# Reading a Nanobody Interface, Edit by Edit

## The target and its site

The target was an MmcQ/YjbR family DNA-binding protein from Microbacteriaceae, shown here as a sequence that may be one domain of the whole protein. The binder was a nanobody, a single antibody domain that makes most of its contacts through three loops, CDR1, CDR2 and CDR3. Residues are numbered sequentially along each chain, not by an antibody scheme.

Target sequence: MSVDQDNDVLVTSDGLRARGRLFAFMDGNDLVVALPEARARDLIQRAVGYEFEATGHPGRAWVRIRDRQLWSELAREAHEYVGEPPVGGDS

Starting binder sequence: DVQLVESGGGLVQPGGSLRLSCAASESIFRGSLMAWYRQGPGEQRELVAVIITESLALYADSVKGRFTISRDNAKNMVYLLMSNLRPEDTAVYYCNRLQGEPWGQGTQVTVSS

Co-folded model of the target and the binder:
Amino acid sequence: MSVDQDNDVLVTSDGLRARGRLFAFMDGNDLVVALPEARARDLIQRAVGYEFEATGHPGRAWVRIRDRQLWSELAREAHEYVGEPPVGGDS
Amino acid sequence: DVQLVESGGGLVQPGGSLRLSCAASESIFRGSLMAWYRQGPGEQRELVAVIITESLALYADSVKGRFTISRDNAKNMVYLLMSNLRPEDTAVYYCNRLQGEPWGQGTQVTVSS
């Protein structure tokens, strides 16, 4: 009895993961997404998104999105973000 | 009036295929991330697939390459095409908004010889 495979990455109560990295989940009736810091700050400054503290995922800017019409596009952005190579490296 | 109606389940042999359907009210469907979940005997409900945009979906690793989620926005329908089914895919399958409530009754898929 072991859940040592990638199957634990998609626990239904935890939200959406890409390559094991959580990038979107629901908090109450709002979508919370992981975005690059500059993008998240822009959304918050425009009052489109709201700051969210996700202590389990340090180093990421989490943004609460209440407007459902933005959910699909921002979830897509978050998926692309967490699937990208590490920032700041040239190879 | 929140309506989520799953259908298309059944008994199939290993290697078989099924297409599940989910009818959702427009108030649930519009703008929402729609998903399929499943719950096997004695297990917690788990996310199987989510459709983010018309052309972008994510899948649990256990079903990648075998399952395809799609949506028909004109009919407020979400589909799950399941191929190459295995006994471990046996479960009640549910659709919903991502982490939404309440749940429908689900549709039973049983993969057995």
């Amino acid at each position: 009895m072991s859940v040592d495979q990638d199957n634990d990455v998609l626990v239904t109560s935890d939200g959406l993961r890409a390559r094991g990295r959580l990038f979107a989940f629901m908090d109450g009736n709002d979508l919370v997404v992981a975005l690059p810091e500059a993008r998240a700050r822009d959304l918050i400054q425009r009052a489109v998104g709201y700051e969210f503290e996700a202590t389990g995922h340090p180093g990421r800017a989490w943004v609460r999105i209440r407007d459902r019409q933005l959910w699909s596009e921002l979830a897509r952005e978050a998926h692309e973000y967490v699937g990208e190579p590490p920032v700041g490296g040239d190879s | 009036d929140v309506q989520l109606v799953e259908s298309g389940g059944g008994l199939v042999q290993p290697g078989g295929s099924l297409r599940l359907s989910c009818a959702a009210s427009e108030s649930i469907f519009r703008g929402s991330l729609m998903a399929w979940y499943r719950q096997g005997p004695g297990e917690q409900r788990e996310l199987v697939a989510v459709i983010i945009t018309e052309s972008l979906a994510l899948y649990a690793d256990s079903v990648k390459g075998r399952f395809t989620i799609s949506r028909d926005n004109a009919k407020n329908m979400v589909y799950l095409l399941m191929s190459n089914l295995r006994p471990e895919d046996t479960a009640v399958y549910y659709c919903n908004r991502l982490q939404g409530e309440p749940w429908g009754q689900g549709t039973q898929v049983t993969v057995s010889s």

The structures and the rankings below were all computed, not measured, and whether any of these designs really binds is unknown.

The site combined two surfaces. One was a helical stretch of the target running from Arg68 to His79, which offered Trp71, Ser72, Ala75 and Arg76. The other was a group of strand residues, mostly greasy: Val9, Val11, Leu16, Phe23, Met26 and Leu31. In the starting model, binder Leu33 in CDR1 lay against target Leu31, Ser72 and Ala75. From CDR2, Ile52 reached Phe23, Ala75 and Arg76, while Leu56 and Leu58 covered ground near His79. From CDR3, Arg97 lay along Arg68, and Leu98 sat on Leu16 and Met26.

Each variant was compared with the running best, and its edits were carried forward only if it ranked higher.

## CDR1 and CDR2 between helix and strands

The first variant paired p.Leu33Met in CDR1 with p.Ile52Leu in CDR2. It was predicted to be damaging, so the starting design remained the running best. Leu33 had packed against target Leu31, Ser72 and Ala75; Ile52 had covered Phe23, Ala75 and Arg76, and its backbone had hydrogen-bonded to Ser72. The model did not place the variant reliably, so its new contacts cannot be described. Both edits kept a greasy side chain, which suggests that shape mattered here as well as polarity, though the pair cannot show at which position.

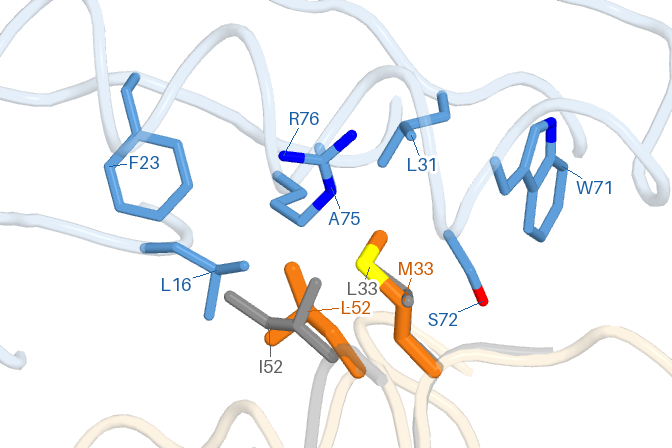
Binder edits p.Leu33Met and p.Ile52Leu, laid onto the earlier pose, with the old side chains gray, the new ones orange and target residues including Leu31, Phe23, Ser72 and Ala75 blue. Dashes in these pictures mark polar contacts in a single prediction; a bond that most other predictions lack is treated as absent in the text.

The next variant joined p.Leu58Asp in CDR2 to p.Gln99His in CDR3. Predicted affinity fell, and neither edit was kept. Leu58 had rested on target Phe23 and His79, and Gln99 on Met26; no dependable placement emerged for their replacements. A likely contributor was the charge of aspartate, which is poorly suited to a spot beside phenylalanine, but the histidine edit came along with it and its share is unknown.

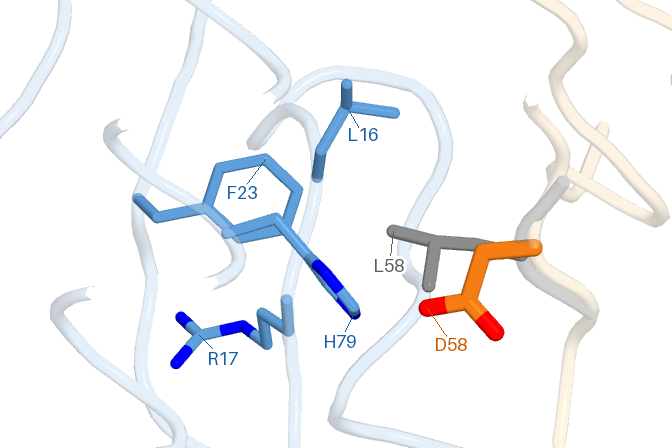
Binder edit p.Leu58Asp, laid onto the earlier pose, near target Phe23 and His79.

Two neighbors in CDR1 changed together in p.Ser32Asn and p.Leu33Arg. This variant ranked lower than the running best, which stayed as it was. Ser32 had made only light contact with target Arg68 and Trp71, whereas Leu33 had been buried against Leu31, Ser72 and Ala75. The modelled position of the variant was too uncertain to read. Arginine is long and charged, so an inference is that it fitted badly where leucine had met greasy neighbors.

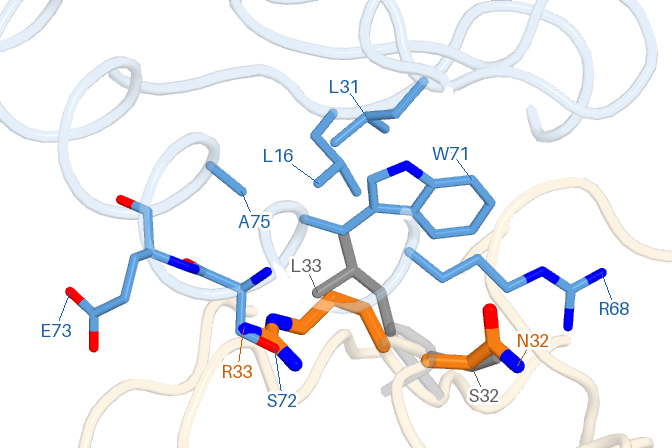
Binder edits p.Ser32Asn and p.Leu33Arg, laid onto the earlier pose, near target Leu31, Arg68, Trp71 and Ala75.

A variant with p.Ser32Gly in CDR1 and p.Leu58Phe in CDR2 was also predicted to weaken binding, and it was set aside. Ser32 had little contact to lose. Leu58 had packed on target Phe23 and His79, and phenylalanine kept the greasy character while adding bulk and an aromatic ring. Since the new arrangement was not modelled with confidence, excess size at position 58 is only a possible reason.

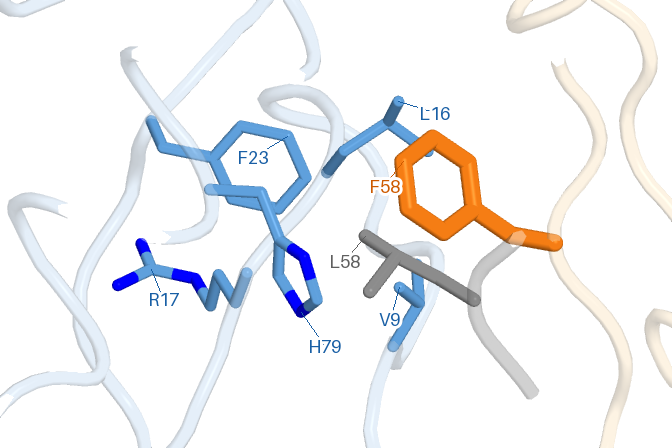
Binder edit p.Leu58Phe near target Val9, Phe23 and His79.

A single edit, p.Ile52Thr, tested CDR2 on its own. It was predicted to be damaging, and isoleucine stayed. Ile52 had packed on target Phe23, Ala75 and Arg76, with its backbone hydrogen-bonded to Ser72. Threonine is similar in outline but swaps part of the greasy surface for a hydroxyl group. The variant had no trustworthy placement, but the loss of nonpolar surface beside Phe23 and Ala75 is a reasonable inference.

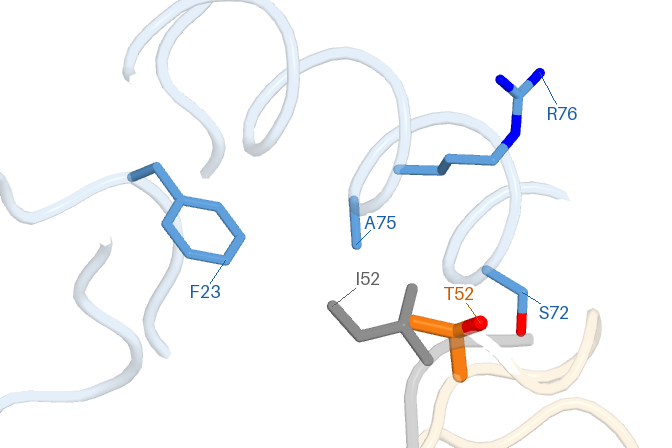
Binder edit p.Ile52Thr, laid onto the earlier pose, near target Phe23, Ser72, Ala75 and Arg76.

## CDR2 and CDR3 beside the helical arginines

The next variant combined p.Leu56Val in CDR2 with p.Arg97Glu in CDR3. It ranked lower, and both original residues were retained. Leu56 had lain across target Arg76 and His79. Arg97 had packed along target Arg68 despite their like charges. On charge alone, glutamate might look like the better partner for Arg68, yet the prediction did not bear that out for the pair. The variant's pose was unclear, so the contacts do not say which edit did the harm.

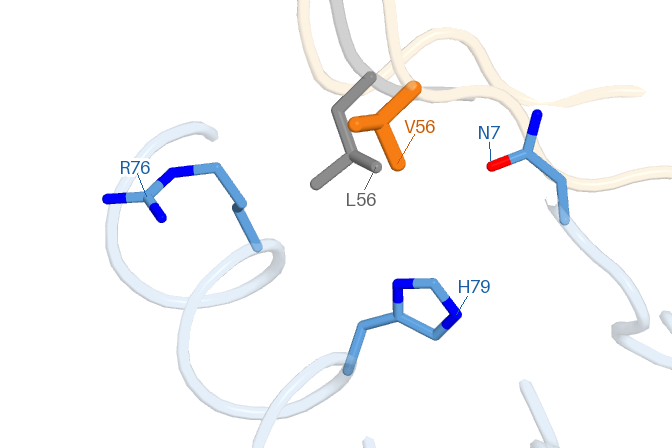
Binder edit p.Leu56Val near target Asn7, Arg76 and His79.

## CDR3 and CDR2 over the strand residues

Here p.Ala57Gly in CDR2 came with p.Leu98Met in CDR3. The variant was predicted to be strongly advantageous and became the running best, carrying both edits forward. Position 57 had no steady contact with the target before or after. Met98 held the same partners as Leu98, target Leu16 and Met26. Elsewhere, binder Leu47 gained packing on Val11, while Leu33 lost its contact with Ser72. Methionine's flexible, greasy side chain may have suited the Leu16 and Met26 surface, but the contacts do not separate its effect from that of glycine.

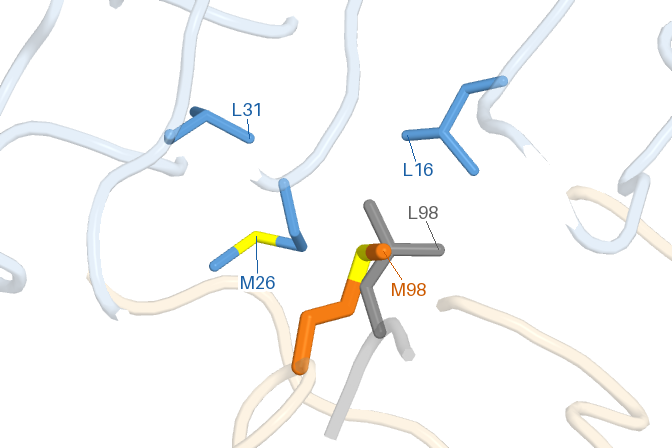
Binder edit p.Leu98Met near target Leu16, Met26 and Leu31.

On that new background, CDR3 received p.Gln99Gly and p.Glu101Arg. Predicted affinity rose again, a clear gain though not described as a large one, and both edits joined the running best. Gln99 had packed on target Met26; Gly99 only brushed Met26 and Asn29. Residue 101 had no steady target contact in either form. Leu33 regained its packing on Ser72. The direct contacts at the edited positions therefore do not explain the improvement, and the credit remains shared.

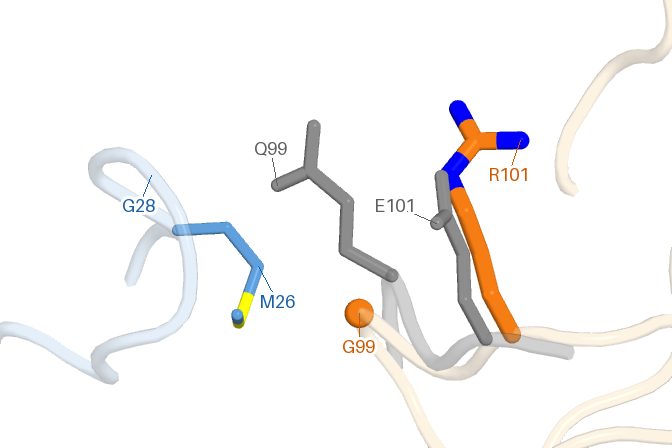
Binder edits p.Gln99Gly and p.Glu101Arg near target Met26 and Gly28.

The single edit p.Val50Leu in CDR2 was predicted to be severely damaging, so valine remained. Val50 had packed on target Leu16, and so did Leu50. The contact list thus gives no reason for the large drop. Leucine is somewhat bigger than valine, and crowding is a possible inference, but no listed contact confirms it.

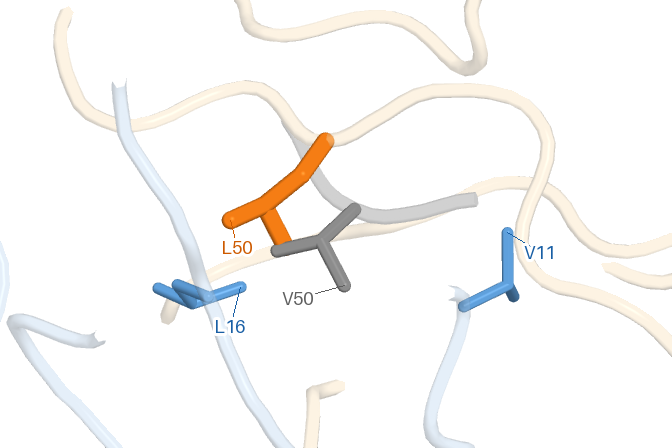
Binder edit p.Val50Leu near target Val11 and Leu16.

## CDR1 and CDR2 along the helix

CDR1 next took one edit, p.Leu33Gly. The variant ranked far lower than the running best, which kept its leucine. In that design Leu33 touched target Leu31, Trp71, Ser72 and Ala75. Glycine has no side chain with which to cover them, and the variant could not be placed reliably. Because this edit stood alone, the predicted loss belongs to position 33, most simply through the missing greasy bulk.

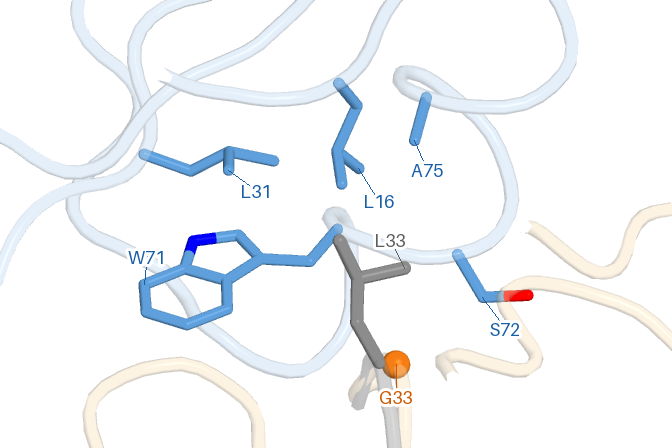
Binder edit p.Leu33Gly, laid onto the earlier pose, near target Leu31, Trp71, Ser72 and Ala75.

Aromatic residues entered both loops in p.Arg30Tyr and p.Leu56Phe. Together they were predicted to weaken binding greatly, and neither was adopted. Arg30 had only grazed target Arg68 and Gln69, while Tyr30 packed on Gln69. Leu56 had covered Arg76 and His79, but Phe56 kept only His79. The lost packing on Arg76 may have contributed, though the gain at Gln69 shows that a new contact did not guarantee a better rank.

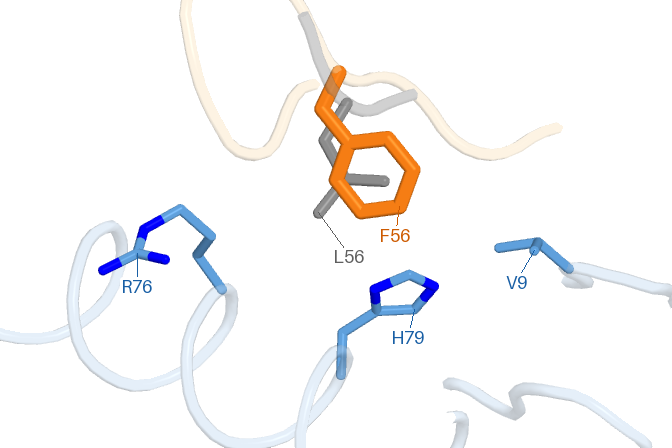
Binder edit p.Leu56Phe near target Val9, Arg76 and His79.

The next variant carried p.Gly31Gln in CDR1 and p.Thr53Glu in CDR2. Its predicted affinity fell steeply, and the running best was unchanged. The backbone of Gly31 had hydrogen-bonded with the backbone of target Ser72, and Thr53 had packed on Arg76. Gln31 made only glancing contacts with Met26, Asn29, Arg68 and Trp71, and Glu53 only light ones with Arg68, Trp71 and Ser72. The whole pose moved: Leu33 traded Ser72 and Ala75 for Met26, Ile52 traded Phe23 for Trp71, and Ser55 gained a hydrogen bond to Ser72. Added bulk at position 31 may have helped to displace the loop, but the two edits cannot be separated.

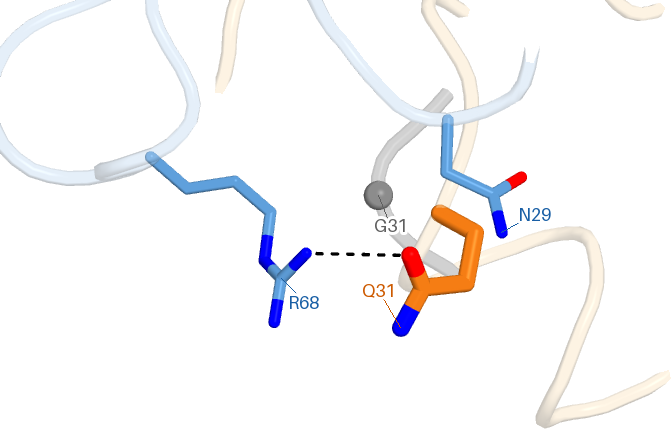
Binder edit p.Gly31Gln, with the old binder laid onto the new pose, near target Asn29 and Arg68.

Two more aromatic changes followed in CDR2, p.Leu56Tyr and p.Tyr59Trp. The variant was predicted to be highly damaging, leaving Leu56 and Tyr59 in place. Leu56 had packed on target Arg76 and His79, while the backbone of Tyr59 had hydrogen-bonded with the backbone of Val11. Neither replacement had a reliable modelled position. Both new side chains were larger, so poor fit is plausible, but the evidence does not assign the loss to one of them.

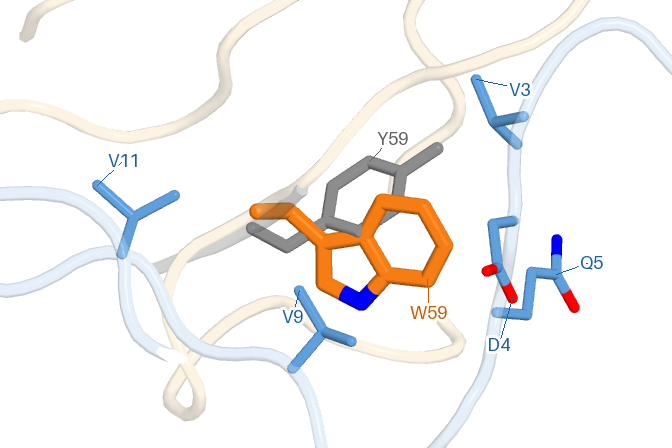
Binder edit p.Tyr59Trp near target Val3, Asp4, Val9 and Val11.

The pairing of p.Gly31His in CDR1 with p.Arg97Pro in CDR3 ranked far below the running best and was not kept. His31 preserved the backbone hydrogen bond with target Ser72 and added packing on Gln69. Pro97, by contrast, had no steady target contact, whereas Arg97 had packed on Arg68. Losing that packing may have outweighed the gain at Gln69, but this remains an inference from a double change.

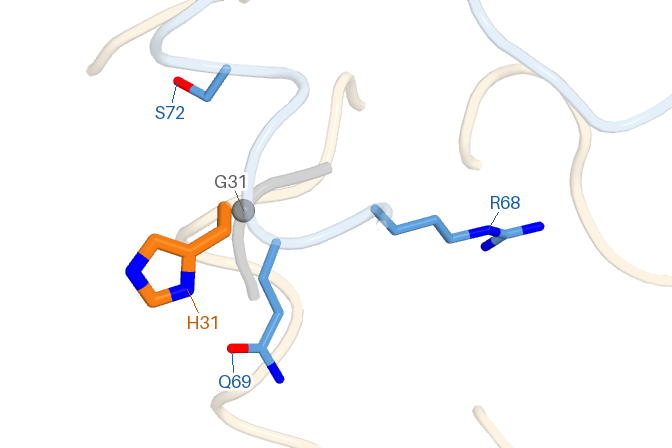
Binder edit p.Gly31His near target Arg68, Gln69 and Ser72.

Another double variant, p.Leu33Glu with p.Leu56Tyr, was predicted to weaken binding by a large margin, and both leucines stayed. Leu33 had packed on target Leu31, Trp71, Ser72 and Ala75, and Leu56 on Arg76 and His79. The replacements could not be positioned with confidence. A charged glutamate was a poor match for the greasy part of the Leu33 site, though the tyrosine edit may also have contributed.

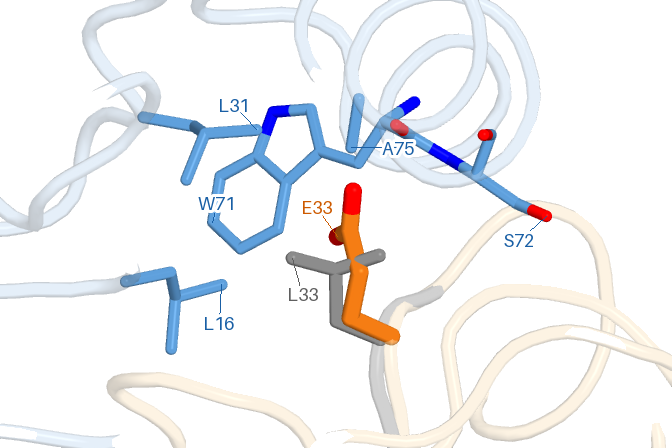
Binder edit p.Leu33Glu, laid onto the earlier pose, near target Leu31, Trp71, Ser72 and Ala75.

CDR1 was then probed with p.Gly31Asp alone. The predicted effect was strongly damaging, and glycine was retained. Gly31 had met target Ser72 through a backbone-to-backbone hydrogen bond, while the aspartate variant had no dependable pose. Aspartate adds both bulk and charge where glycine has no side chain, and one or both may have disturbed this close approach.

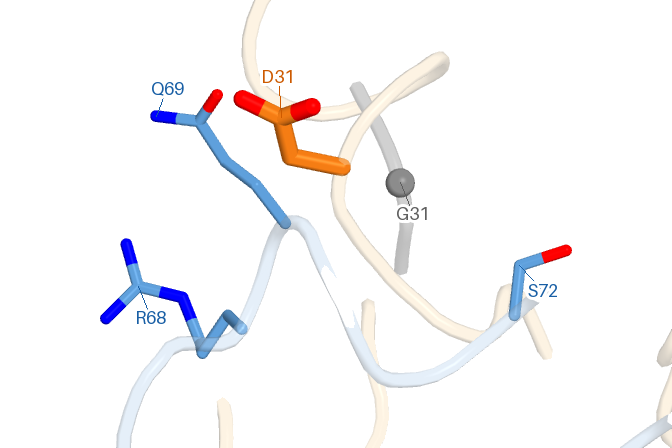
Binder edit p.Gly31Asp, laid onto the earlier pose, near target Arg68, Gln69 and Ser72.

## CDR2 at Val9 and Phe23

The single edit p.Leu58Ala was predicted to be advantageous, a clear gain, and it became the running best. Leu58 had packed on target Val9 and Phe23; Ala58 kept Val9 but gave up Phe23. Around it, the backbone of Gly31 gained a hydrogen bond with the backbone of Trp71, and Ile52 gained packing on Leu16. Those gains came with losses: Leu33 and Ile52 no longer packed on Ser72, and Ile52 also left Arg76. A small, nonpolar side chain may have fitted this spot better than a larger one.

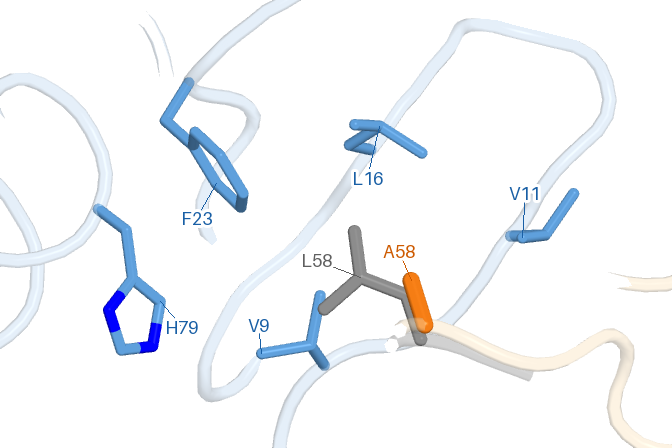
Binder edit p.Leu58Ala near target Val9, Leu16, Phe23 and His79.

## The whole interface

That variant was the overall best. It carried p.Ala57Gly, p.Leu58Ala, p.Leu98Met, p.Gln99Gly and p.Glu101Arg, and it ranked far higher than the starting design. Its interface was modelled with confidence.

Final binder sequence: DVQLVESGGGLVQPGGSLRLSCAASESIFRGSLMAWYRQGPGEQRELVAVIITESLGAYADSVKGRFTISRDNAKNMVYLLMSNLRPEDTAVYYCNRMGGRPWGQGTQVTVSS

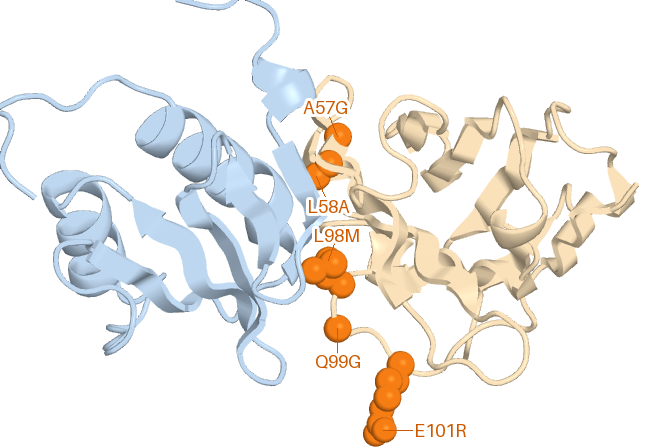
The whole final complex, with the target pale blue, the binder pale orange and the side chains that differ from the start shown as orange spheres.

## What this target wants from a binder

The predictions favored a greasy core bridging the target's helix and strands. At position 33, leucine suited Leu31, Trp71 and Ala75; glycine alone was strongly damaging, and methionine, arginine and glutamate each appeared in losing pairs. At position 52, isoleucine was favored over threonine, and the leucine result, though paired, pointed the same way. Valine was favored at position 50, even though the contacts did not explain why leucine fared so badly.

Position 58 favored small and nonpolar: alanine improved the prediction alone, while aspartate and phenylalanine lost in pairs. Position 31 favored glycine, whose backbone met Ser72 and finally Trp71. Aspartate failed there alone, and glutamine and histidine failed alongside other edits.

Leucine at position 56 and arginine at position 97 are best kept, with less certainty, because every replacement was tested in company. Arg97 is a useful warning that pairing opposite charges on paper does not ensure a better prediction. Methionine at 98 and glycine at 99 belonged to improving pairs, so they are promising but unproven individually.

The final model also relied on backbone hydrogen bonds from Tyr59 to Val9 and Val11, and on the Lys64 side chain bonding to the backbone of Asn7. The predictions therefore favor preserving these supports, keeping charge out of the greasy center, and avoiding added bulk at positions 31 and 58.